# Antibody substitutions at the surface of a ferric uptake regulation protein

The binder, an antibody Fv, covers the N-terminal helix of its target and the helix ends and loops beside it. That target is the ferric uptake regulation protein of a Gammaproteobacteria bacterium. Every structure and binding effect described here is computed, not measured.

Target sequence: MIDLVYIAILKANRLRPTTVRLAVLSVMSDYEEGTHFTIEKIFDDLISSGVRKSVGSIYRTLKEFEDSGIVIRHQFDSIGTVYESNTGPDHDHTVCVVCGKIKEFYKPEFDSLRKEVVSESKGRLIKHTQTLYVMCEDCL

Starting heavy-chain and light-chain sequences: VH: QVQLKESGPGLVAPSQSLSITCTVSGFSLTDYHVNWIRQPPGKGLEWLGMIFSNGDTFYNSALKSRLSITKDNSKSQVFLKMNSLQTDDTARYYCARSDSRGLGILLFDYWGQGTLVTVSA VL: DIQMTQTTSSLSASLGDRVTISCRASHDVRKYVNWYQQKPDGTLKLLIYYASKLQSGVPSRFSGSGSGTDYSLTISNLEQEDVATYFCQQDRRLPPTFGGGTKLEIK

This is the structural model for those sequences.
Amino acid sequence: MIDLVYIAILKANRLRPTTVRLAVLSVMSDYEEGTHFTIEKIFDDLISSGVRKSVGSIYRTLKEFEDSGIVIRHQFDSIGTVYESNTGPDHDHTVCVVCGKIKEFYKPEFDSLRKEVVSESKGRLIKHTQTLYVMCEDCL
Amino acid sequence: QVQLKESGPGLVAPSQSLSITCTVSGFSLTDYHVNWIRQPPGKGLEWLGMIFSNGDTFYNSALKSRLSITKDNSKSQVFLKMNSLQTDDTARYYCARSDSRGLGILLFDYWGQGTLVTVSA
Amino acid sequence: DIQMTQTTSSLSASLGDRVTISCRASHDVRKYVNWYQQKPDGTLKLLIYYASKLQSGVPSRFSGSGSGTDYSLTISNLEQEDVATYFCQQDRRLPPTFGGGTKLEIK
């Protein structure tokens, strides 16, 4: 079943609504907010929903979604590559170097400083990432 | 500072056409989508349609045959045209911005003040 | 279409109170619910998105919660400037649809 909202999301992000793009978008849109997923997890979930696409096809789709801003790709030390849906304003992460615990945070002071830097460069902000590698309370 | 402002005719006769202009500032129409929403007096909000940053449109299917949304990126203006007006098209008409990136294409983060349109003989 | 229902159309409370405004969706909207404030002059402002995320510049006394079909907006420590009508909106499916609104007044 093709939901018109997924077609609209793809068109809004300048992507044609191909079968694989709709399938990936549908599966990841059903994840809970803040879910960080691997390519293996979304591949398994697509197979479970009856979608038969190669891992390579899924990887290319995630790359397209990253480039357009539909997903956010993270490369976390000690954990590796994970993705999450882009559902709103940016947030940052802490990652525990011992246990791998990921916590999201947002500080408006960082946002203001980043905007100031971009303004000074006269460029347009496309993407930012910030990760603080910590030893969490449980691992101290 | 992000701003949107609607400018419309105020009073329109039945069976005529409505034209409203949304003038935006503080952002580029090539980076954001613009939506039209209306509110009849004393009633709730109804989404009419949108124009994407790339110029494509989506309309509320109930009104699709009567609606046209266009824009001029260089003038920072979005235009709503609605044909065959009836008295129940009397409403405050708003334009609202939504983000061109991610899943929030129908999240209206900034709104115009709205312009009242009365359809009366 | 997904119908959004705010069963309370009008609510009176005192300054400093905590108030909760409810919104129910006809279908599971997976937390794709946004909340807007409409001031008496008709101006609209985004308060909460994705059920519980606070929009930049909105006071922290506003909060949202919910899942599935049931959602709520809470205003703690009510202030005079909070006199407004509050709308929920789903963006899970096209067309996006709004609740009927809850008008908040100070007694």

Numbering runs sequentially along each chain and follows no antibody scheme. Each candidate is built on the running best, initially the starting design.

## 1. Heavy-chain S53→W and light-chain Y32→W

Predicted binding after heavy-chain S53→W and light-chain Y32→W is better than that of the starting design. In CDR-H2, serine only grazes target A12 and R14, whereas tryptophan lies against both and hydrogen-bonds to the target K11 backbone. In CDR-L1, the other tryptophan turns a faint contact with target T87 into packing.

Heavy-chain D31 gains a salt bridge to target R14, while heavy-chain N54 loses its bond to target K11. Broader rings plausibly cover more surface, but neither substitution can take the credit alone. Both are carried forward.

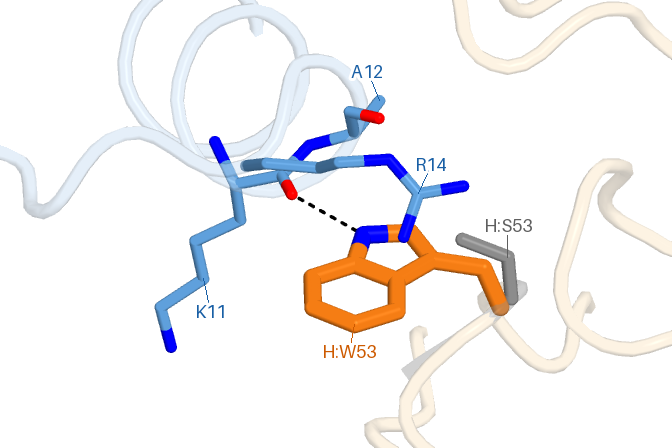
Heavy-chain S53→W beside target K11, A12 and R14 (blue), with the old side chain (gray) laid onto the pose of the new one (orange). Here and below, any dashes link polar atoms that lie close in one sampled model; only those that persist from model to model count as bonds in the text.

## 2. Light-chain S56→W

With light-chain S56→W, the modelled hold on the target is essentially unchanged. This CDR-L2 serine makes no lasting contact, and even tryptophan only brushes target S112 and K115. Light-chain K53 also stops resting on target T87. Position 56 seems too peripheral for bulk to help, and serine stays.

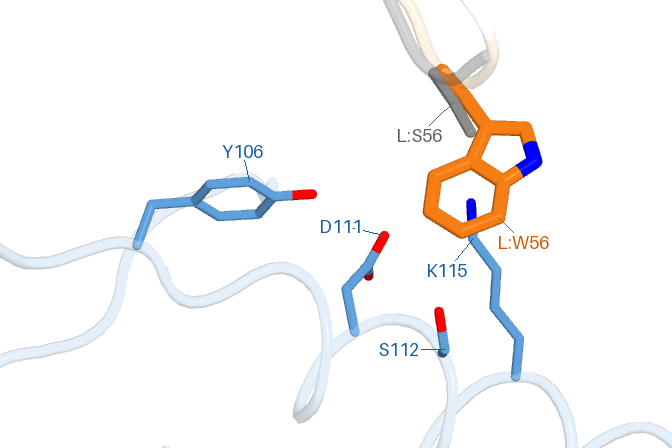
Light-chain S56→W near target Y106, D111, S112 and K115, with the old binder laid onto the new pose.

## 3. Heavy-chain L103→G and I105→F

Following heavy-chain L103→G and I105→F, the complex shows severely impaired predicted binding. In the running best, these CDR-H3 residues form a hydrophobic patch: leucine against target I9 and I70, isoleucine against target A8, I9 and A12. The candidate cannot be placed reliably, so its contacts are unknown. Glycine may leave a cavity, and phenylalanine may be too wide to sit against the helix. Neither is kept.

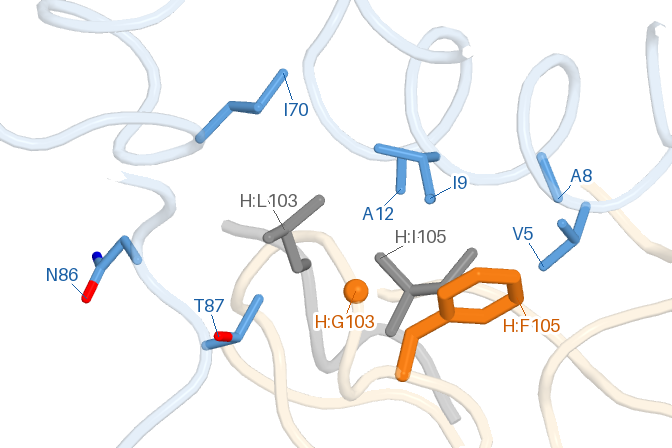
Heavy-chain L103→G and I105→F, with target A8, I9, A12 and I70.

## 4. Heavy-chain D99→G and light-chain K53→V

Bearing heavy-chain D99→G and light-chain K53→V, the binder is predicted to bind more strongly. The CDR-L2 lysine hydrogen-bonds to target T87 and G88. Valine gives up those bonds and nestles against target G88 and P89, where the proline ring may suit a compact nonpolar group. Heavy-chain position 99 has no stable target contact before or after, so contacts cannot explain any part it plays. Both substitutions join the running best.

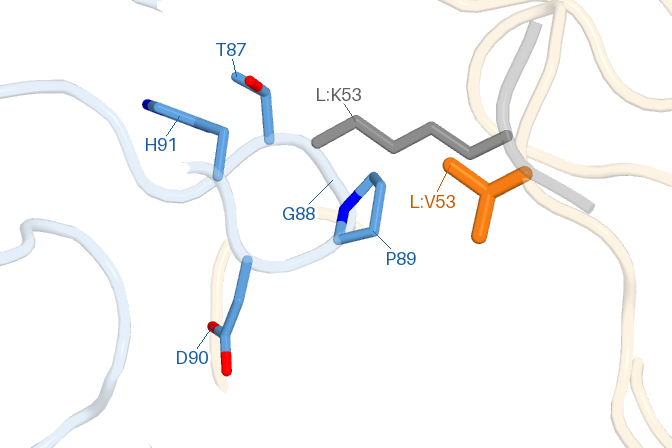
Light-chain K53→V beside target T87, G88 and P89.

## 5. Heavy-chain W53→Q and S100→F

Heavy-chain W53→Q and S100→F make the binder bind worse in the prediction. Glutamine hydrogen-bonds to the target A12 backbone but lacks tryptophan's packing against target A12 and R14, and heavy-chain D31 loses its salt bridge. In CDR-H3, phenylalanine only skims target A12, much as serine does. Its bulk might disturb that loop, though the two effects are not separated. The pair is dropped.

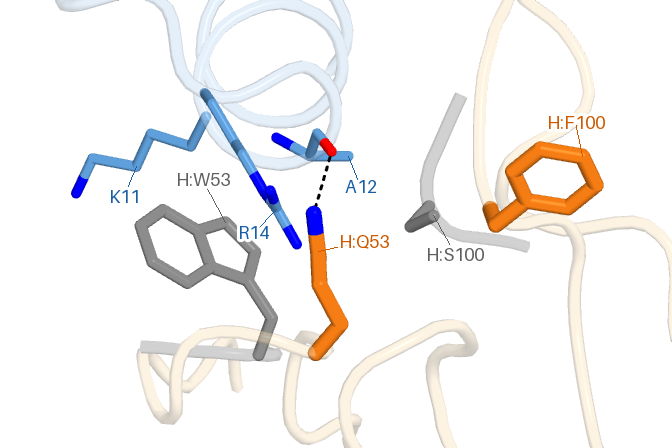
Heavy-chain W53→Q and S100→F, with target K11, A12 and R14.

## 6. Heavy-chain F52→D and G102→T

Computed binding after heavy-chain F52→D and G102→T is far worse than that of the running best. The CDR-H2 phenylalanine rests on target A8 and K11, while the backbone of the CDR-H3 glycine hydrogen-bonds to target N13 and the target S68 backbone. No trustworthy pose emerges for the candidate. Aspartate puts charge into a packing contact and threonine may crowd a close backbone approach, so either could be responsible. Both are discarded.

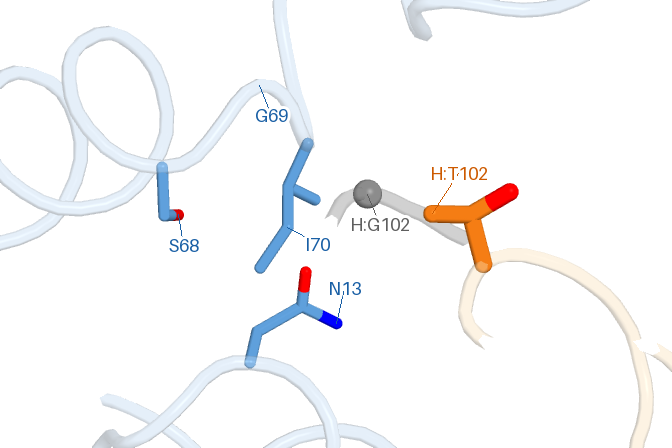
Heavy-chain G102→T, with target N13, S68, G69 and I70.

## 7. Heavy-chain R101→K and light-chain Y50→I

With heavy-chain R101→K and light-chain Y50→I, the predicted hold loosens. The CDR-H3 arginine hydrogen-bonds to the target D67 backbone and leans on target S68, whereas the shorter lysine scarcely reaches target N13 and S68. Heavy-chain G102 loses its bond to target S68, heavy-chain L103 leaves target I70, and heavy-chain D31 loses its salt bridge.

The CDR-L2 isoleucine keeps tyrosine's contact with target T87 and adds target E33. That makes lysine the likelier cause, without proving it. Neither is retained.

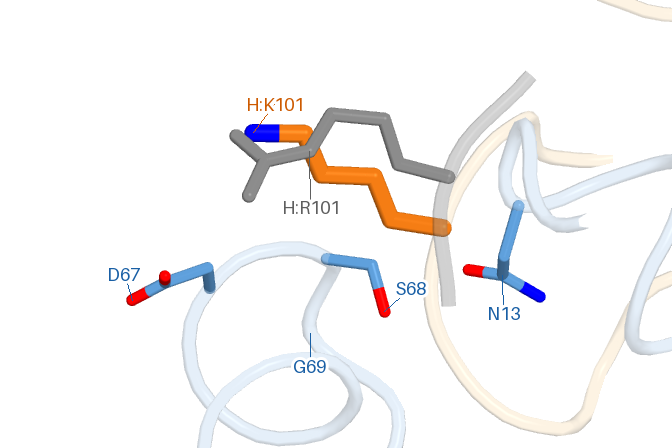
Heavy-chain R101→K, with target N13, D67, S68 and G69.

## 8. Heavy-chain R101→K and light-chain R30→G

Following heavy-chain R101→K and light-chain R30→G, the modelled complex shows impaired binding. Lysine again misses the target D67 backbone. Glycine in CDR-L1 forfeits arginine's hydrogen bonds to the backbone of target D30 and Y31, although light-chain R92 gains a salt bridge to target D3. Arginine's reach and multiple donors probably suit backbone carbonyls at both sites, but neither loss is tested alone. Both arginines stay.

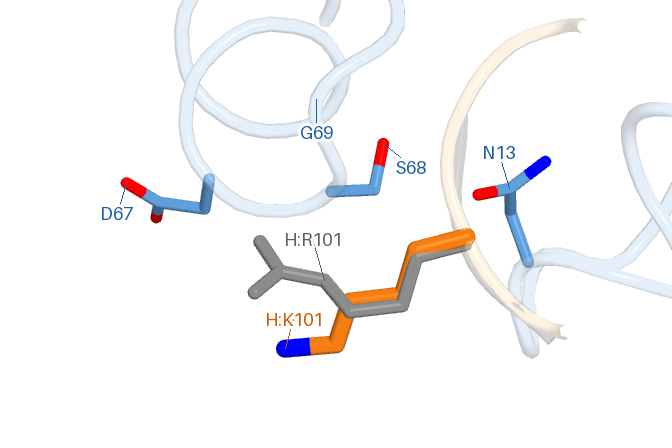
Target N13, D67, S68 and G69 around heavy-chain R101→K.

## 9. Heavy-chain G102→I and light-chain R92→K

Bearing heavy-chain G102→I and light-chain R92→K, the binder is expected to bind far less strongly. Beforehand, the glycine bonds to target N13 and S68, and the CDR-L3 arginine to target Y6. Afterwards the binder's position is uncertain. Like threonine, isoleucine may not fit where glycine sits, though lysine could add to the cost. The running best stands.

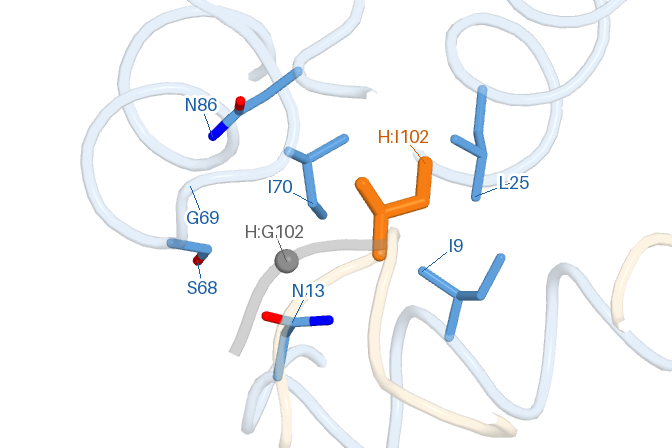
Heavy-chain G102→I laid onto the earlier design's pose, with target I9, N13, S68 and I70.

## 10. Heavy-chain F52→Y and G102→L

Heavy-chain F52→Y and G102→L make predicted binding far worse. With no dependable pose, the fate of the ring's contacts with target A8 and K11 is unknown, as is that of the bonds from heavy-chain position 102. Tyrosine adds only a hydroxyl, so suspicion falls mainly on leucine, another side chain in glycine's place. Neither is carried forward.

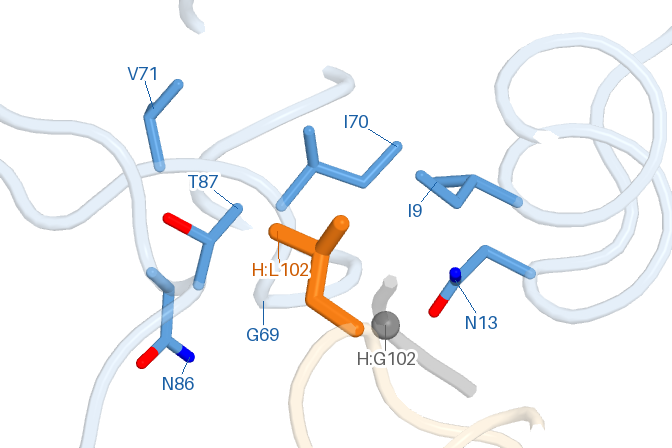
Heavy-chain G102→L, with target I9, N13, G69 and I70.

## 11. Heavy-chain W53→S

Predicted binding after heavy-chain W53→S is on par with that of the running best. Tryptophan's packing and the heavy-chain D31 salt bridge disappear. In exchange, serine hydrogen-bonds to target R14, and heavy-chain H33 to the target A12 backbone. These bonds appear to compensate, which suggests that this tryptophan alone explains neither candidate 1 nor candidate 5. The running best keeps it.

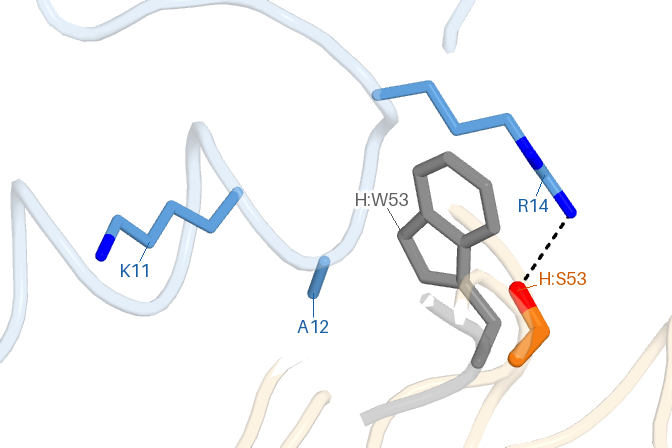
Heavy-chain W53→S beside target K11, A12 and R14.

## 12. Heavy-chain G102→F

With heavy-chain G102→F, the computed hold loosens drastically. Where glycine bonds to target N13 and S68, phenylalanine yields no credible pose, and this time no second substitution shares the blame. Together with the threonine, isoleucine and leucine candidates, this suggests that the site lacks room for a side chain or needs a backbone shape that favors glycine. Glycine stays.

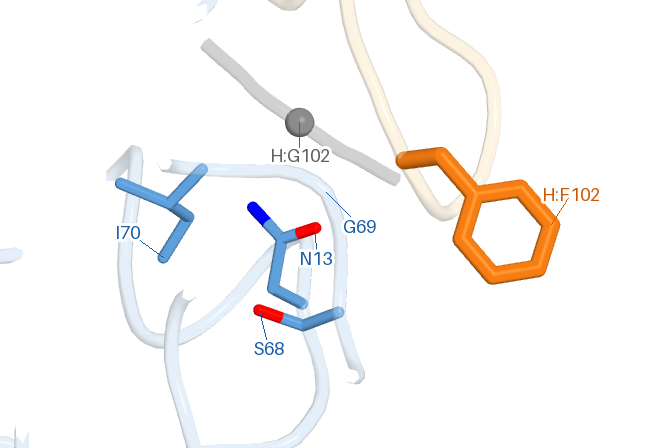
Heavy-chain G102→F, with target N13, S68, G69 and I70.

## 13. Heavy-chain W53→M and light-chain W32→T

Following heavy-chain W53→M and light-chain W32→T, the complex shows impaired binding in the model. Methionine retains only the contact with target R14, and threonine falls short of target T87. Heavy-chain D31 loses its salt bridge and light-chain R92 its bond to target Y6, though new packing appears at target I7 and G88. Since heavy-chain position 53 tolerates serine, the light-chain substitution is the more plausible cause. Both are dropped.

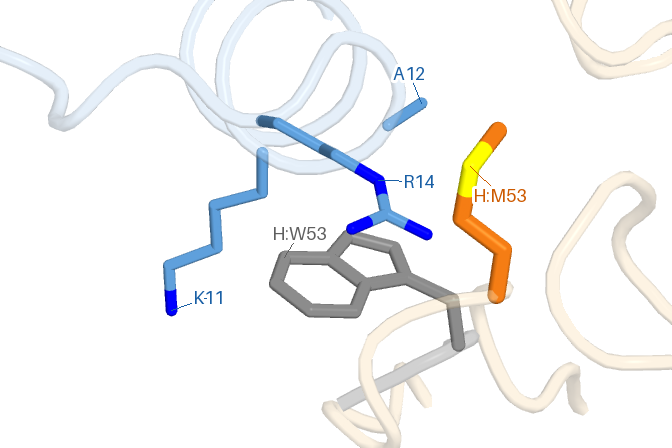
Heavy-chain W53→M beside target K11, A12 and R14.

## 14. Heavy-chain G104→Y

Bearing the heavy-chain G104→Y substitution, the binder is predicted to bind far more strongly. This CDR-H3 glycine has no persistent target contact, whereas tyrosine lies against target T87 and hydrogen-bonds to the target G88 backbone. Heavy-chain F58 also gains contact with target I7, and light-chain Y50 with target G88. Tyrosine apparently fills unused space with a group able both to pack and to bond. It is kept.

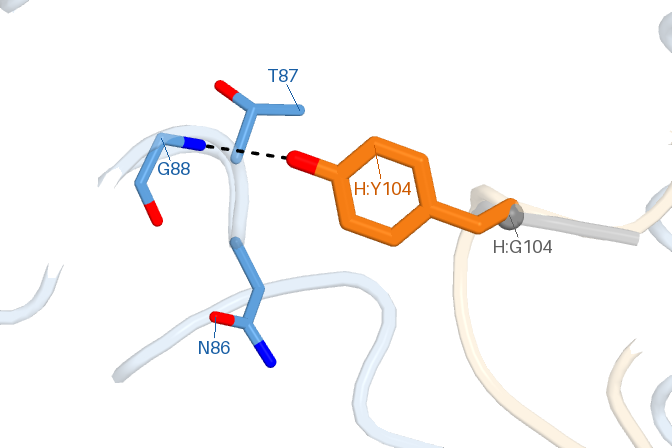
Heavy-chain G104→Y beside target N86, T87 and G88.

## The final design

Candidate 14 is the overall best, with a confidently modelled interface and far better predicted binding than the start. It carries heavy-chain S53→W, D99→G and G104→Y, and light-chain Y32→W and K53→V.

Final sequences: VH: QVQLKESGPGLVAPSQSLSITCTVSGFSLTDYHVNWIRQPPGKGLEWLGMIFWNGDTFYNSALKSRLSITKDNSKSQVFLKMNSLQTDDTARYYCARSGSRGLYILLFDYWGQGTLVTVSA VL: DIQMTQTTSSLSASLGDRVTISCRASHDVRKWVNWYQQKPDGTLKLLIYYASVLQSGVPSRFSGSGSGTDYSLTISNLEQEDVATYFCQQDRRLPPTFGGGTKLEIK

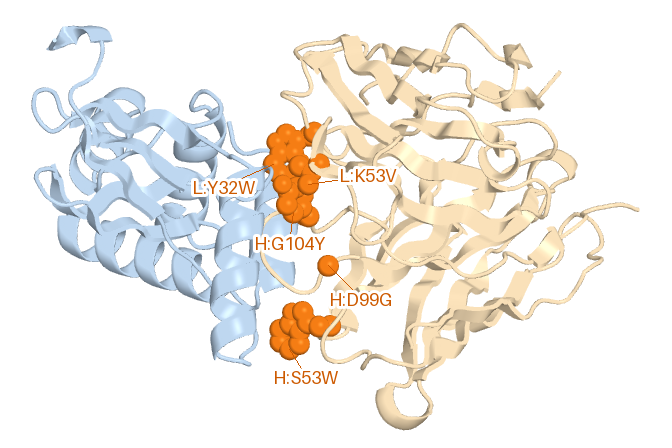
The final complex, with the target pale blue, the binder pale orange and side chains that differ from the start as orange spheres.

## What this target wants from a binder

The predictions favor an interface centered on CDR-H3: heavy-chain R101 reaching the target D67 backbone, glycine at 102 against target N13 and S68, aliphatic side chains at 103 and 105 around target I9, and tyrosine at 104 on target T87 and G88. Single substitutions support the choices at 102 and 104, while the others rest on pairs.

Paired evidence also favors light-chain R30, W32 and V53, for backbone hydrogen bonding, broad packing and compact packing respectively. Heavy-chain F52 lies on the target helix, and heavy-chain position 53 accepts tryptophan or serine.

The predictions argue most strongly against replacing heavy-chain G102 or reshaping the aliphatic pair, and they give no reward for bulk at light-chain position 56.